Engineer: This site on KdsC, the 3-deoxy-D-manno-octulosonate 8-phosphate phosphatase from Bacteroidota, poses a mixed problem. A binder has to satisfy the backbone of an exposed strand, cover the greasy side chains beside it, and cope with acidic and basic residues around the rim.

The target sequence, possibly one domain of the enzyme, is: MEHRIKAVLTDIDGVWTDGRIYLNDEGKSFKAFNNLDSVGVSLLRMAEIPVIIITGEDSEVIRRRAEQLKIKFVFTGARNKLLVAETILNDLDIKLEECAFIGDDLADLALLKASGFGAVPSNATEFLKSQVSNVLSRSGGNGAFREFSELVLQQCGILDQIQQLFLDKIASKNY

The starting 63-residue minibinder is: DDDYYIIIDLSDIDDDDDESDEEVYKEIKKLIKAAKKFIKDNNIKPDDPVYLKGKKDKIKLKK

Backbone model:
Amino acid sequence: MEHRIKAVLTDIDGVWTDGRIYLNDEGKSFKAFNNLDSVGVSLLRMAEIPVIIITGEDSEVIRRRAEQLKIKFVFTGARNKLLVAETILNDLDIKLEECAFIGDDLADLALLKASGFGAVPSNATEFLKSQVSNVLSRSGGNGAFREFSELVLQQCGILDQIQQLFLDKIASKNY
Amino acid sequence: DDDYYIIIDLSDIDDDDDESDEEVYKEIKKLIKAAKKFIKDNNIKPDDPVYLKGKKDKIKLKK
Repeated sequence: MEHRIKAVLTDIDGVWTDGRIYLNDEGKSFKAFNNLDSVGVSLLRMAEIPVIIITGEDSEVIRRRAEQLKIKFVFTGARNKLLVAETILNDLDIKLEECAFIGDDLADLALLKASGFGAVPSNATEFLKSQVSNVLSRSGGNGAFREFSELVLQQCGILDQIQQLFLDKIASKNY
Repeated sequence: DDDYYIIIDLSDIDDDDDESDEEVYKEIKKLIKAAKKFIKDNNIKPDDPVYLKGKKDKIKLKK
């Protein structure tokens, strides 16, 4: 039986991070990620739901985090996120109504509205929250993507099943 | 199951309004197709990311 949501699209800054920009005197930057979100990615992978990153920023930190989590498609430097999403989803034979998207700011709004399940973390502005149906209880960098991942699996009716598979996999590796 | 990992950098795609949405769409499609062809032609292992940058012809694997 096919899932209601077939792909998860995500921004990074303000979603996987708290949106802060960290720079040193040499102009080097870093980002702080939350390990709660790593398990969210793993749960979606177990459900065979690909995660696709679409971010306006291009940085080595984002590329390295995506590699760590084996994210299937990563689009950096994206100005028009809806256009990028349409392109990759069409390549995968997935409709916009069959994708979920989490984003946190104005650049995300068109895709939030076009997706089948759009959500914003609790740190989004009041305007952005007023424009979407789903406002998360967790903020960016503090488990918002994890919460989103679990809501997607709940929308597909498989959250308990996937959580049990994850637990079973942990137990079997202990032998 | 084809487990491949594709990273596409769009930062060099012209963000001037002169570049139409259709031209950007075509470039993104071209990049996706080029990555898939490169993976297939070179038997790239599923855990190795393929990196492309828009408006450049070269594809590389990250070490």

Analyst: The structures and binding effects, however plausible, are computed rather than measured. In the starting model, the binder's first strand pairs with the target's through Lys72, Val74 and Thr76, while its helix lies across target Leu83, Val84 and Thr87. Each round mutates the parent sequence, meaning the best binder so far.

Engineer: The first round changes Asp9 to Asn and Leu10 to Thr, where that strand ends. Where does it land relative to the parent sequence?

Analyst: Far below it in predicted binding. Leu10 fills a hydrophobic patch formed by target Phe75, Ala78 and Val84, and Asp9 sits near target Asp58. The variant has no reliable docked structure. Small, polar Thr may cover the patch poorly, but either mutation could be responsible.

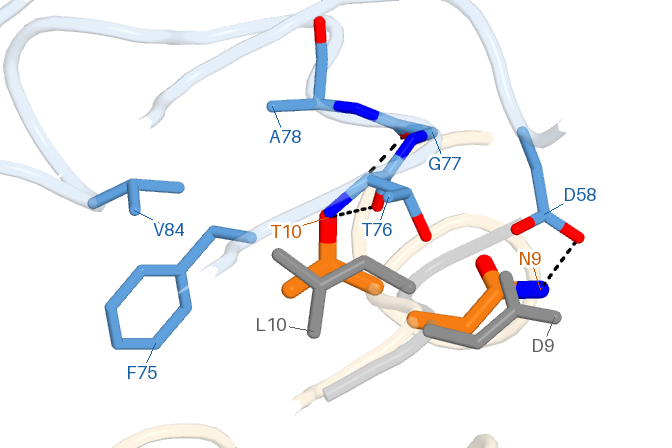
Leu10 to Thr and Asp9 to Asn near target Asp58, Phe75 and Val84, with old side chains gray, new ones orange and target residues blue. These views use one predicted model apiece and draw its polar contacts as dashes; the description keeps to bonds found in a majority of the models.

Engineer: True or false: Leu10 to His with Lys36 to His, in the helix, is predicted to bind less tightly.

Analyst: True, far less tightly. Again no dependable complex emerges. His is more polar than Leu and, being mostly neutral, a poor substitute in Lys36's salt bridge with target Asp91. Both changes could hurt.

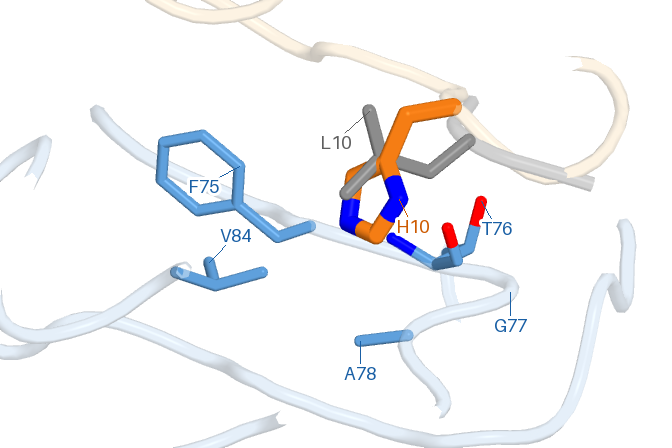
Leu10 to His beside target Phe75, Ala78 and Val84.

Engineer: Is Ile7 to Thr, in the first strand, worth synthesizing for tighter binding?

Analyst: No, it is predicted to bind worse. Thr still touches target Arg63 and Val74, as Ile does, but offers less nonpolar surface, which may explain the decline. Binder Asp9 also stops resting against target Asp58.

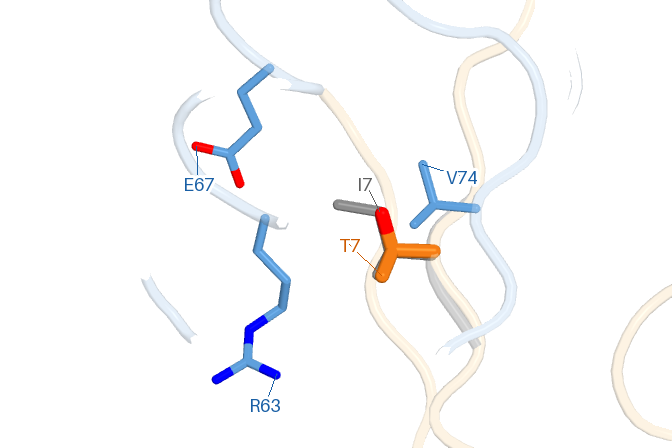
Ile7 to Thr near target Arg63, Glu67 and Val74.

Engineer: Is Asp47 to Glu, in a loop, with Tyr51 to Met, in the second strand, a predicted improvement?

Analyst: No, a step backward. Asp47 pairs with target Lys70, while Tyr51 lies against target Arg63 and hydrogen-bonds to Glu67. The variant's placement is uncertain. Glu keeps the charge whereas Met loses both ring and hydroxyl, so I suspect position 51, without proof.

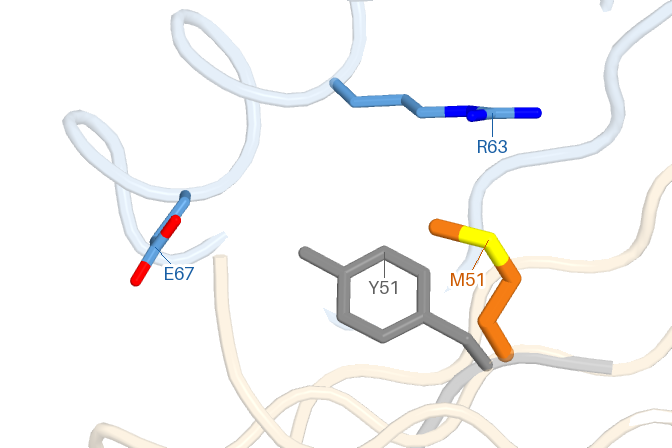
Tyr51 to Met beside target Arg63 and Glu67.

Engineer: Where do Asp21 to Asn and Tyr25 to Lys, both in the helix, land together?

Analyst: Above the parent sequence in predicted binding, so both carry forward. Both positions keep touching target Leu83. Lys25 gives up Tyr's contact with target Thr87 and hydrogen bond to Asn90, but forms a salt bridge with Glu86. A less negative helix may suit that acidic neighbour, though the credit cannot be divided.

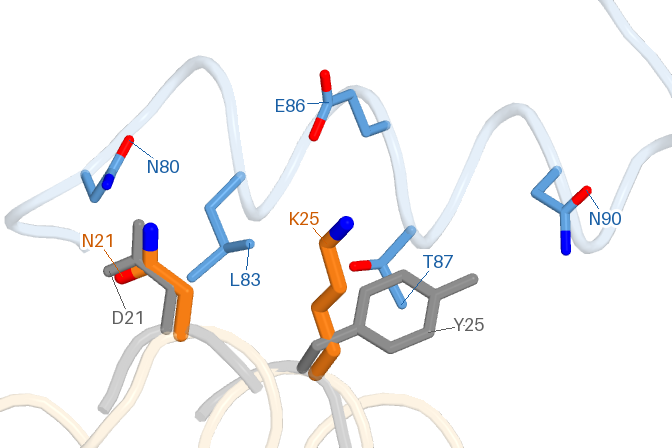
Tyr25 to Lys and Asp21 to Asn near target Leu83, Glu86, Thr87 and Asn90.

Engineer: True or false: Tyr5 to Met, early in the first strand, weakens predicted binding.

Analyst: False; it is predicted to bind more tightly, and Met5 joins the parent sequence. Tyr lies against target Lys70 and Ile71, whereas Met touches Glu67 and Lys70. A flexible chain may fit along the carbon stems of those charged residues better than a rigid ring.

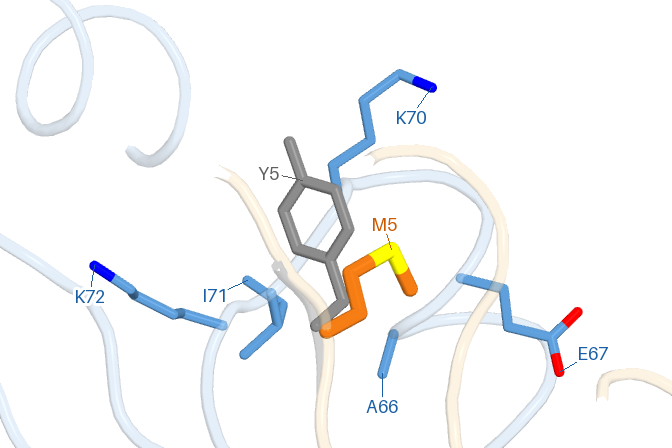
Tyr5 to Met near target Glu67, Lys70 and Ile71.

Engineer: Is a variant with Lys25 to Tyr, Ile28 to Phe and Asp47 to Asn worth making?

Analyst: No, predicted binding is far worse. With no credible docked structure, I can only reason from the parent sequence. The mutations remove the charges that pair with target Glu86 and Lys70, and Phe may crowd the spot where helix residue Ile28 meets target Val84 and Thr87.

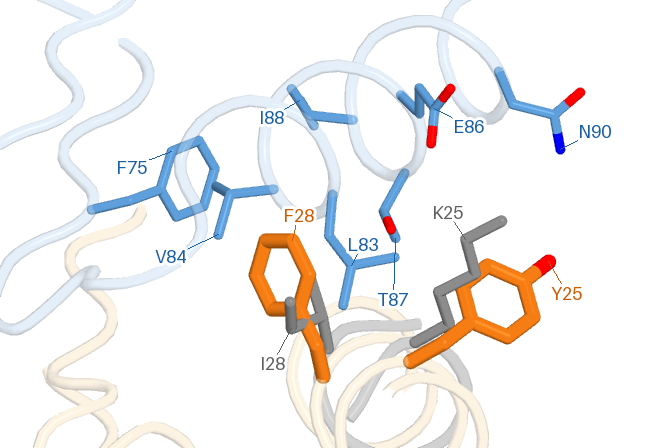
Ile28 to Phe and Lys25 to Tyr near target Leu83, Val84, Glu86 and Thr87.

Engineer: Do Asp3 to Glu, near the N terminus, Ile7 to Tyr and Leu10 to Met improve the prediction?

Analyst: Yes, an improvement, and all three are kept. Tyr7 retains Ile's contacts with target Arg63 and Val74, reaches Ala66 and Glu67, and hydrogen-bonds to the backbone of Ala66, Glu67 and Ile71. Met10 preserves Leu's contacts, and Glu3 only grazes target Lys72. Elsewhere, binder Asp15 and Asp16 engage target Asn80 and Arg79 respectively, while binder Ile32 leaves target Ile88. Tyr7 seems the likeliest contributor, since it adds both surface and polar anchoring, but it is not tested alone.

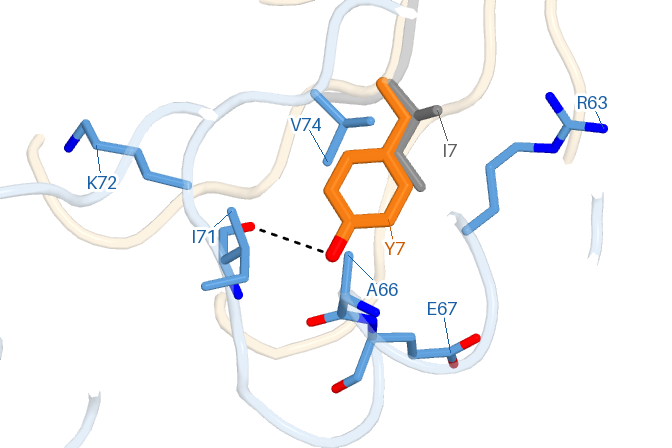
Ile7 to Tyr among target Arg63, Ala66, Glu67, Ile71 and Val74.

Engineer: Where does Asp9 to Asn with Lys53 to Asn, in the second strand, land?

Analyst: Far below the parent sequence, by prediction. Asn9 replaces a like-charge clash with a hydrogen bond to target Asp58, which sounds favorable, and position 53 has no lasting contact either way. However, binder Tyr7 gains a bond to Asp58 and loses its bond to target Ala66, while binder Tyr4 and Met5 leave target Phe73 and Lys70. That rearrangement may outweigh the local gain.

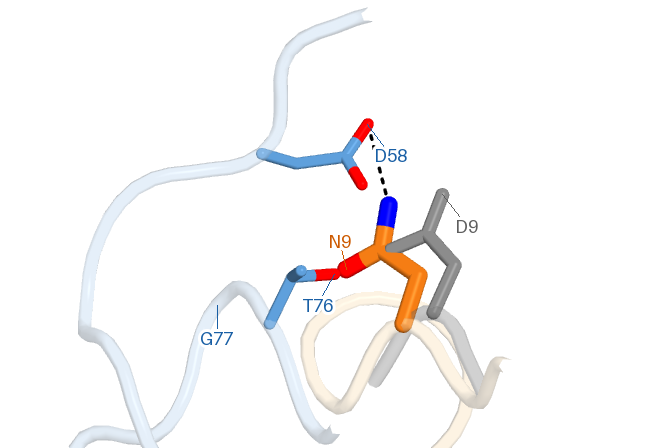
Asp9 to Asn near target Asp58, Thr76 and Gly77.

Engineer: True or false: Asp47 to Glu alone is predicted to bind less tightly.

Analyst: False; predicted binding is roughly equal, and the parent sequence stays. Either acid only brushes target Lys70 here. This adds to my suspicion of Tyr51 to Met in the earlier pair, although the background differs.

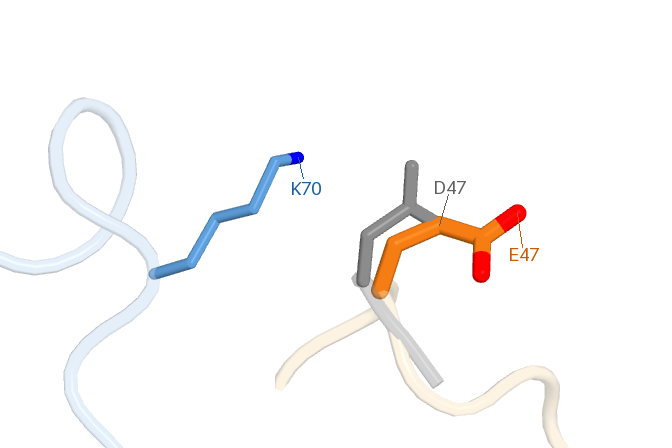
Asp47 to Glu beside target Lys70.

Engineer: Is returning Met5 to Tyr worth synthesizing?

Analyst: No, it is expected to bind worse. The ring lies along target Lys70, Ile71 and Lys72 instead of reaching Glu67. Binder Lys62 picks up Glu67, but binder Tyr4 loses target Phe73, perhaps displaced by its bulkier neighbour. Met is now favored in two backgrounds.

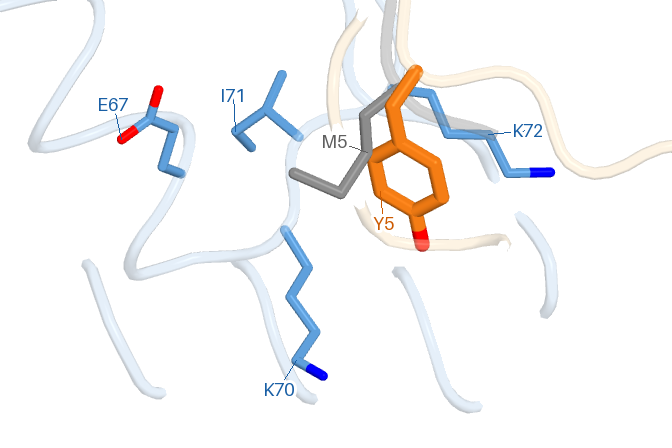
Met5 to Tyr near target Glu67, Lys70, Ile71 and Lys72.

Engineer: Is Asp9 to Asn with Asn21 to Asp a predicted improvement?

Analyst: No, a large step backward. Position 21 touches target Leu83 either way. Asn9 again bonds to target Asp58, and binder Tyr4, Met5 and Tyr7 lose the same contacts as before. A new salt bridge from binder Glu3 to target Lys70 apparently cannot compensate.

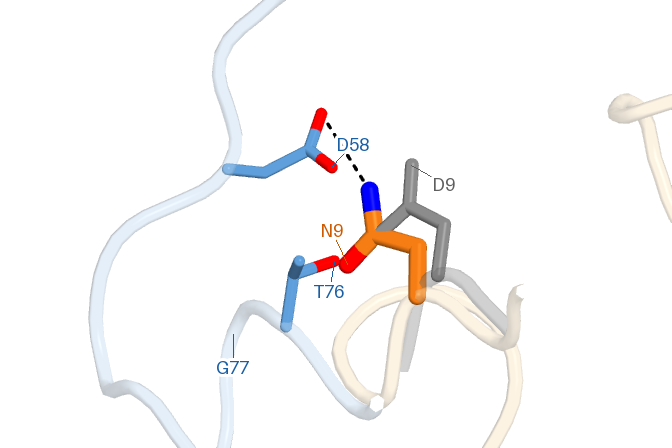
Asp9 to Asn with target Asp58, Thr76 and Gly77.

Engineer: Where does Asn21 to Ile land?

Analyst: On par in predicted binding, so Asn stays. Ile makes only glancing contact with target Leu83, less than Asn does, so its hydrophobicity probably goes unused.

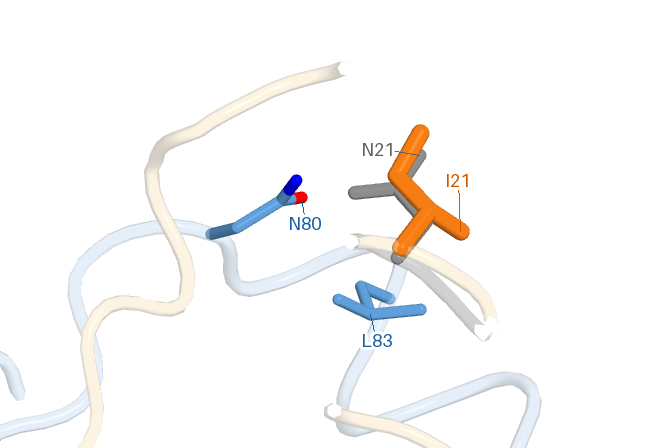
Asn21 to Ile near target Asn80 and Leu83.

Engineer: True or false: Asp9 to Asn with Val24 to Lys, in the helix, weakens predicted binding.

Analyst: True, by a wide margin. Lys24 touches target Leu83 as Val does, while Asn9 bonds to target Asp58 and the same rearrangement recurs at binder positions 4, 5 and 7. Asn9 never appears alone, but every variant carrying it fares far worse, making it the common suspect.

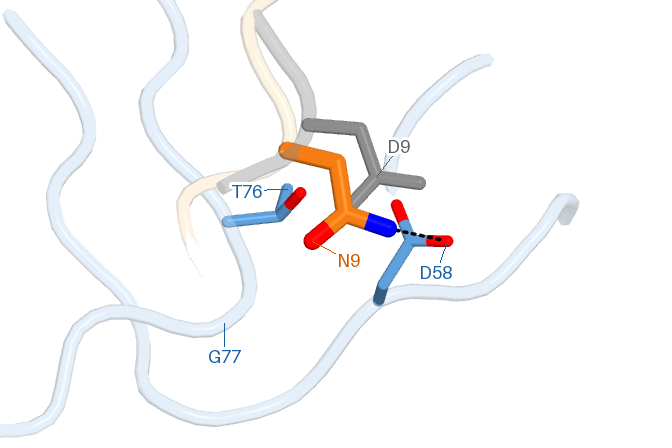
Asp9 to Asn next to target Asp58, Thr76 and Gly77.

Engineer: Is Asp16 to Ser, in the loop before the helix, worth making for tighter binding?

Analyst: Probably not; predicted binding looks unchanged, and Asp stays. Ser loses Asp's contact with target Arg79, which suggests that contact contributes little.

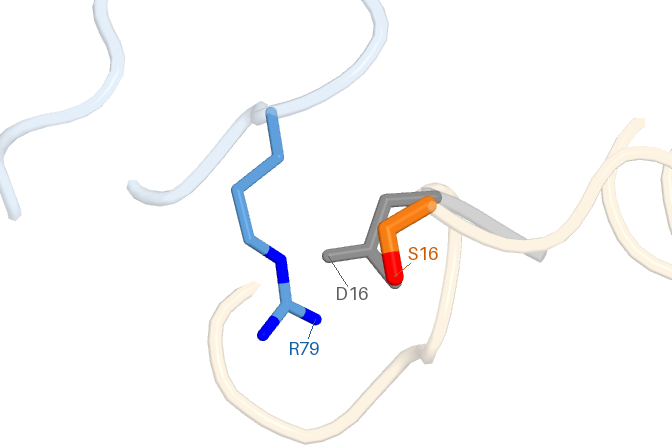
Asp16 to Ser beside target Arg79.

Engineer: Do Met5 to Gln, Ile8 to Val and Val24 to Gln improve the prediction?

Analyst: No, they are a large step backward. Gln5 keeps target Lys70 but loses Glu67. Val8 maintains the strand pairing and contact with target Phe75, and Gln24 still touches target Leu83. Binder Asp15 also loses hydrogen bonds to target Arg79 and Asn80. All three mutations reduce hydrophobic character, which may matter, but their effects cannot be separated.

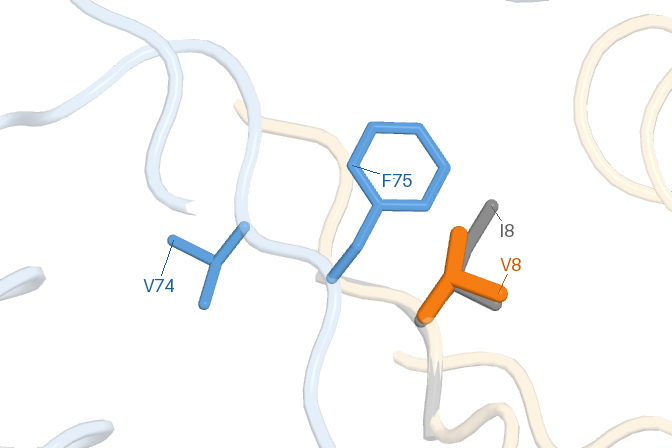
Ile8 to Val beside target Val74 and Phe75.

Engineer: Where do Tyr7 to Met, Ile8 to Leu and Asp15 to Pro land together?

Analyst: Below the parent sequence in predicted binding. Met7 covers the same target residues as Tyr but has no hydroxyl to bond to their backbone. Leu8 keeps Ile's contacts. Pro15 still touches target Arg79, yet loses Asp's salt bridge to it and the hydrogen bonds to Arg79 and Asn80. Binder Tyr51 also releases target Glu67. The lost polar anchors are a plausible cause.

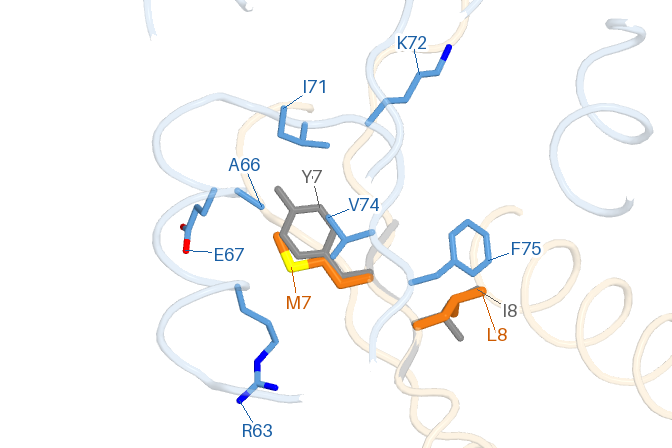
Tyr7 to Met and Ile8 to Leu near target Ala66, Glu67, Ile71, Val74 and Phe75.

Engineer: Which design comes out best overall?

Analyst: The one from round eight, carrying Asp3 to Glu, Tyr5 to Met, Ile7 to Tyr, Leu10 to Met, Asp21 to Asn and Tyr25 to Lys. It is predicted to bind far better than the start, with a confidently modelled interface.

Its sequence is: DDEYMIYIDMSDIDDDDDESNEEVKKEIKKLIKAAKKFIKDNNIKPDDPVYLKGKKDKIKLKK

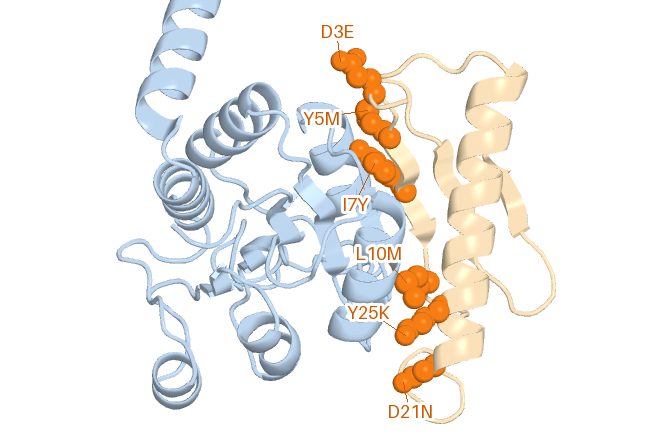
The whole final complex, with the target pale blue, the binder pale orange and side chains that differ from the start as orange spheres.

Engineer: What does this target want from a binder?

Analyst: The predictions favor a paired strand, with binder Ile6, Ile8 and Met10 bonding to the backbone of target Lys72, Val74 and Thr76 while covering Phe73 and Phe75. They favor flexible Met at position 5, a ring with a hydroxyl at 7, and Leu or Met at 10, though the evidence for Tyr7 and position 10 comes largely from combined mutations.

Around that strand, the best model has binder Val24 and Ile28 against the target's Leu83 helix, and pairs binder Asp15 with target Arg79, Lys36 with target Asp91, and Tyr51 with target Glu67. Lys25 arrives in a favorable round, but its bridge to target Glu86 does not persist. Positions 16, 21 and 47 tolerate the single substitutions tried.

The predictions argue against Tyr at 5 and Thr at 7 and, less directly, against polar residues at 10 and Asn at 9. Even beside the target's acidic Asp58, they favor keeping the binder's Asp9.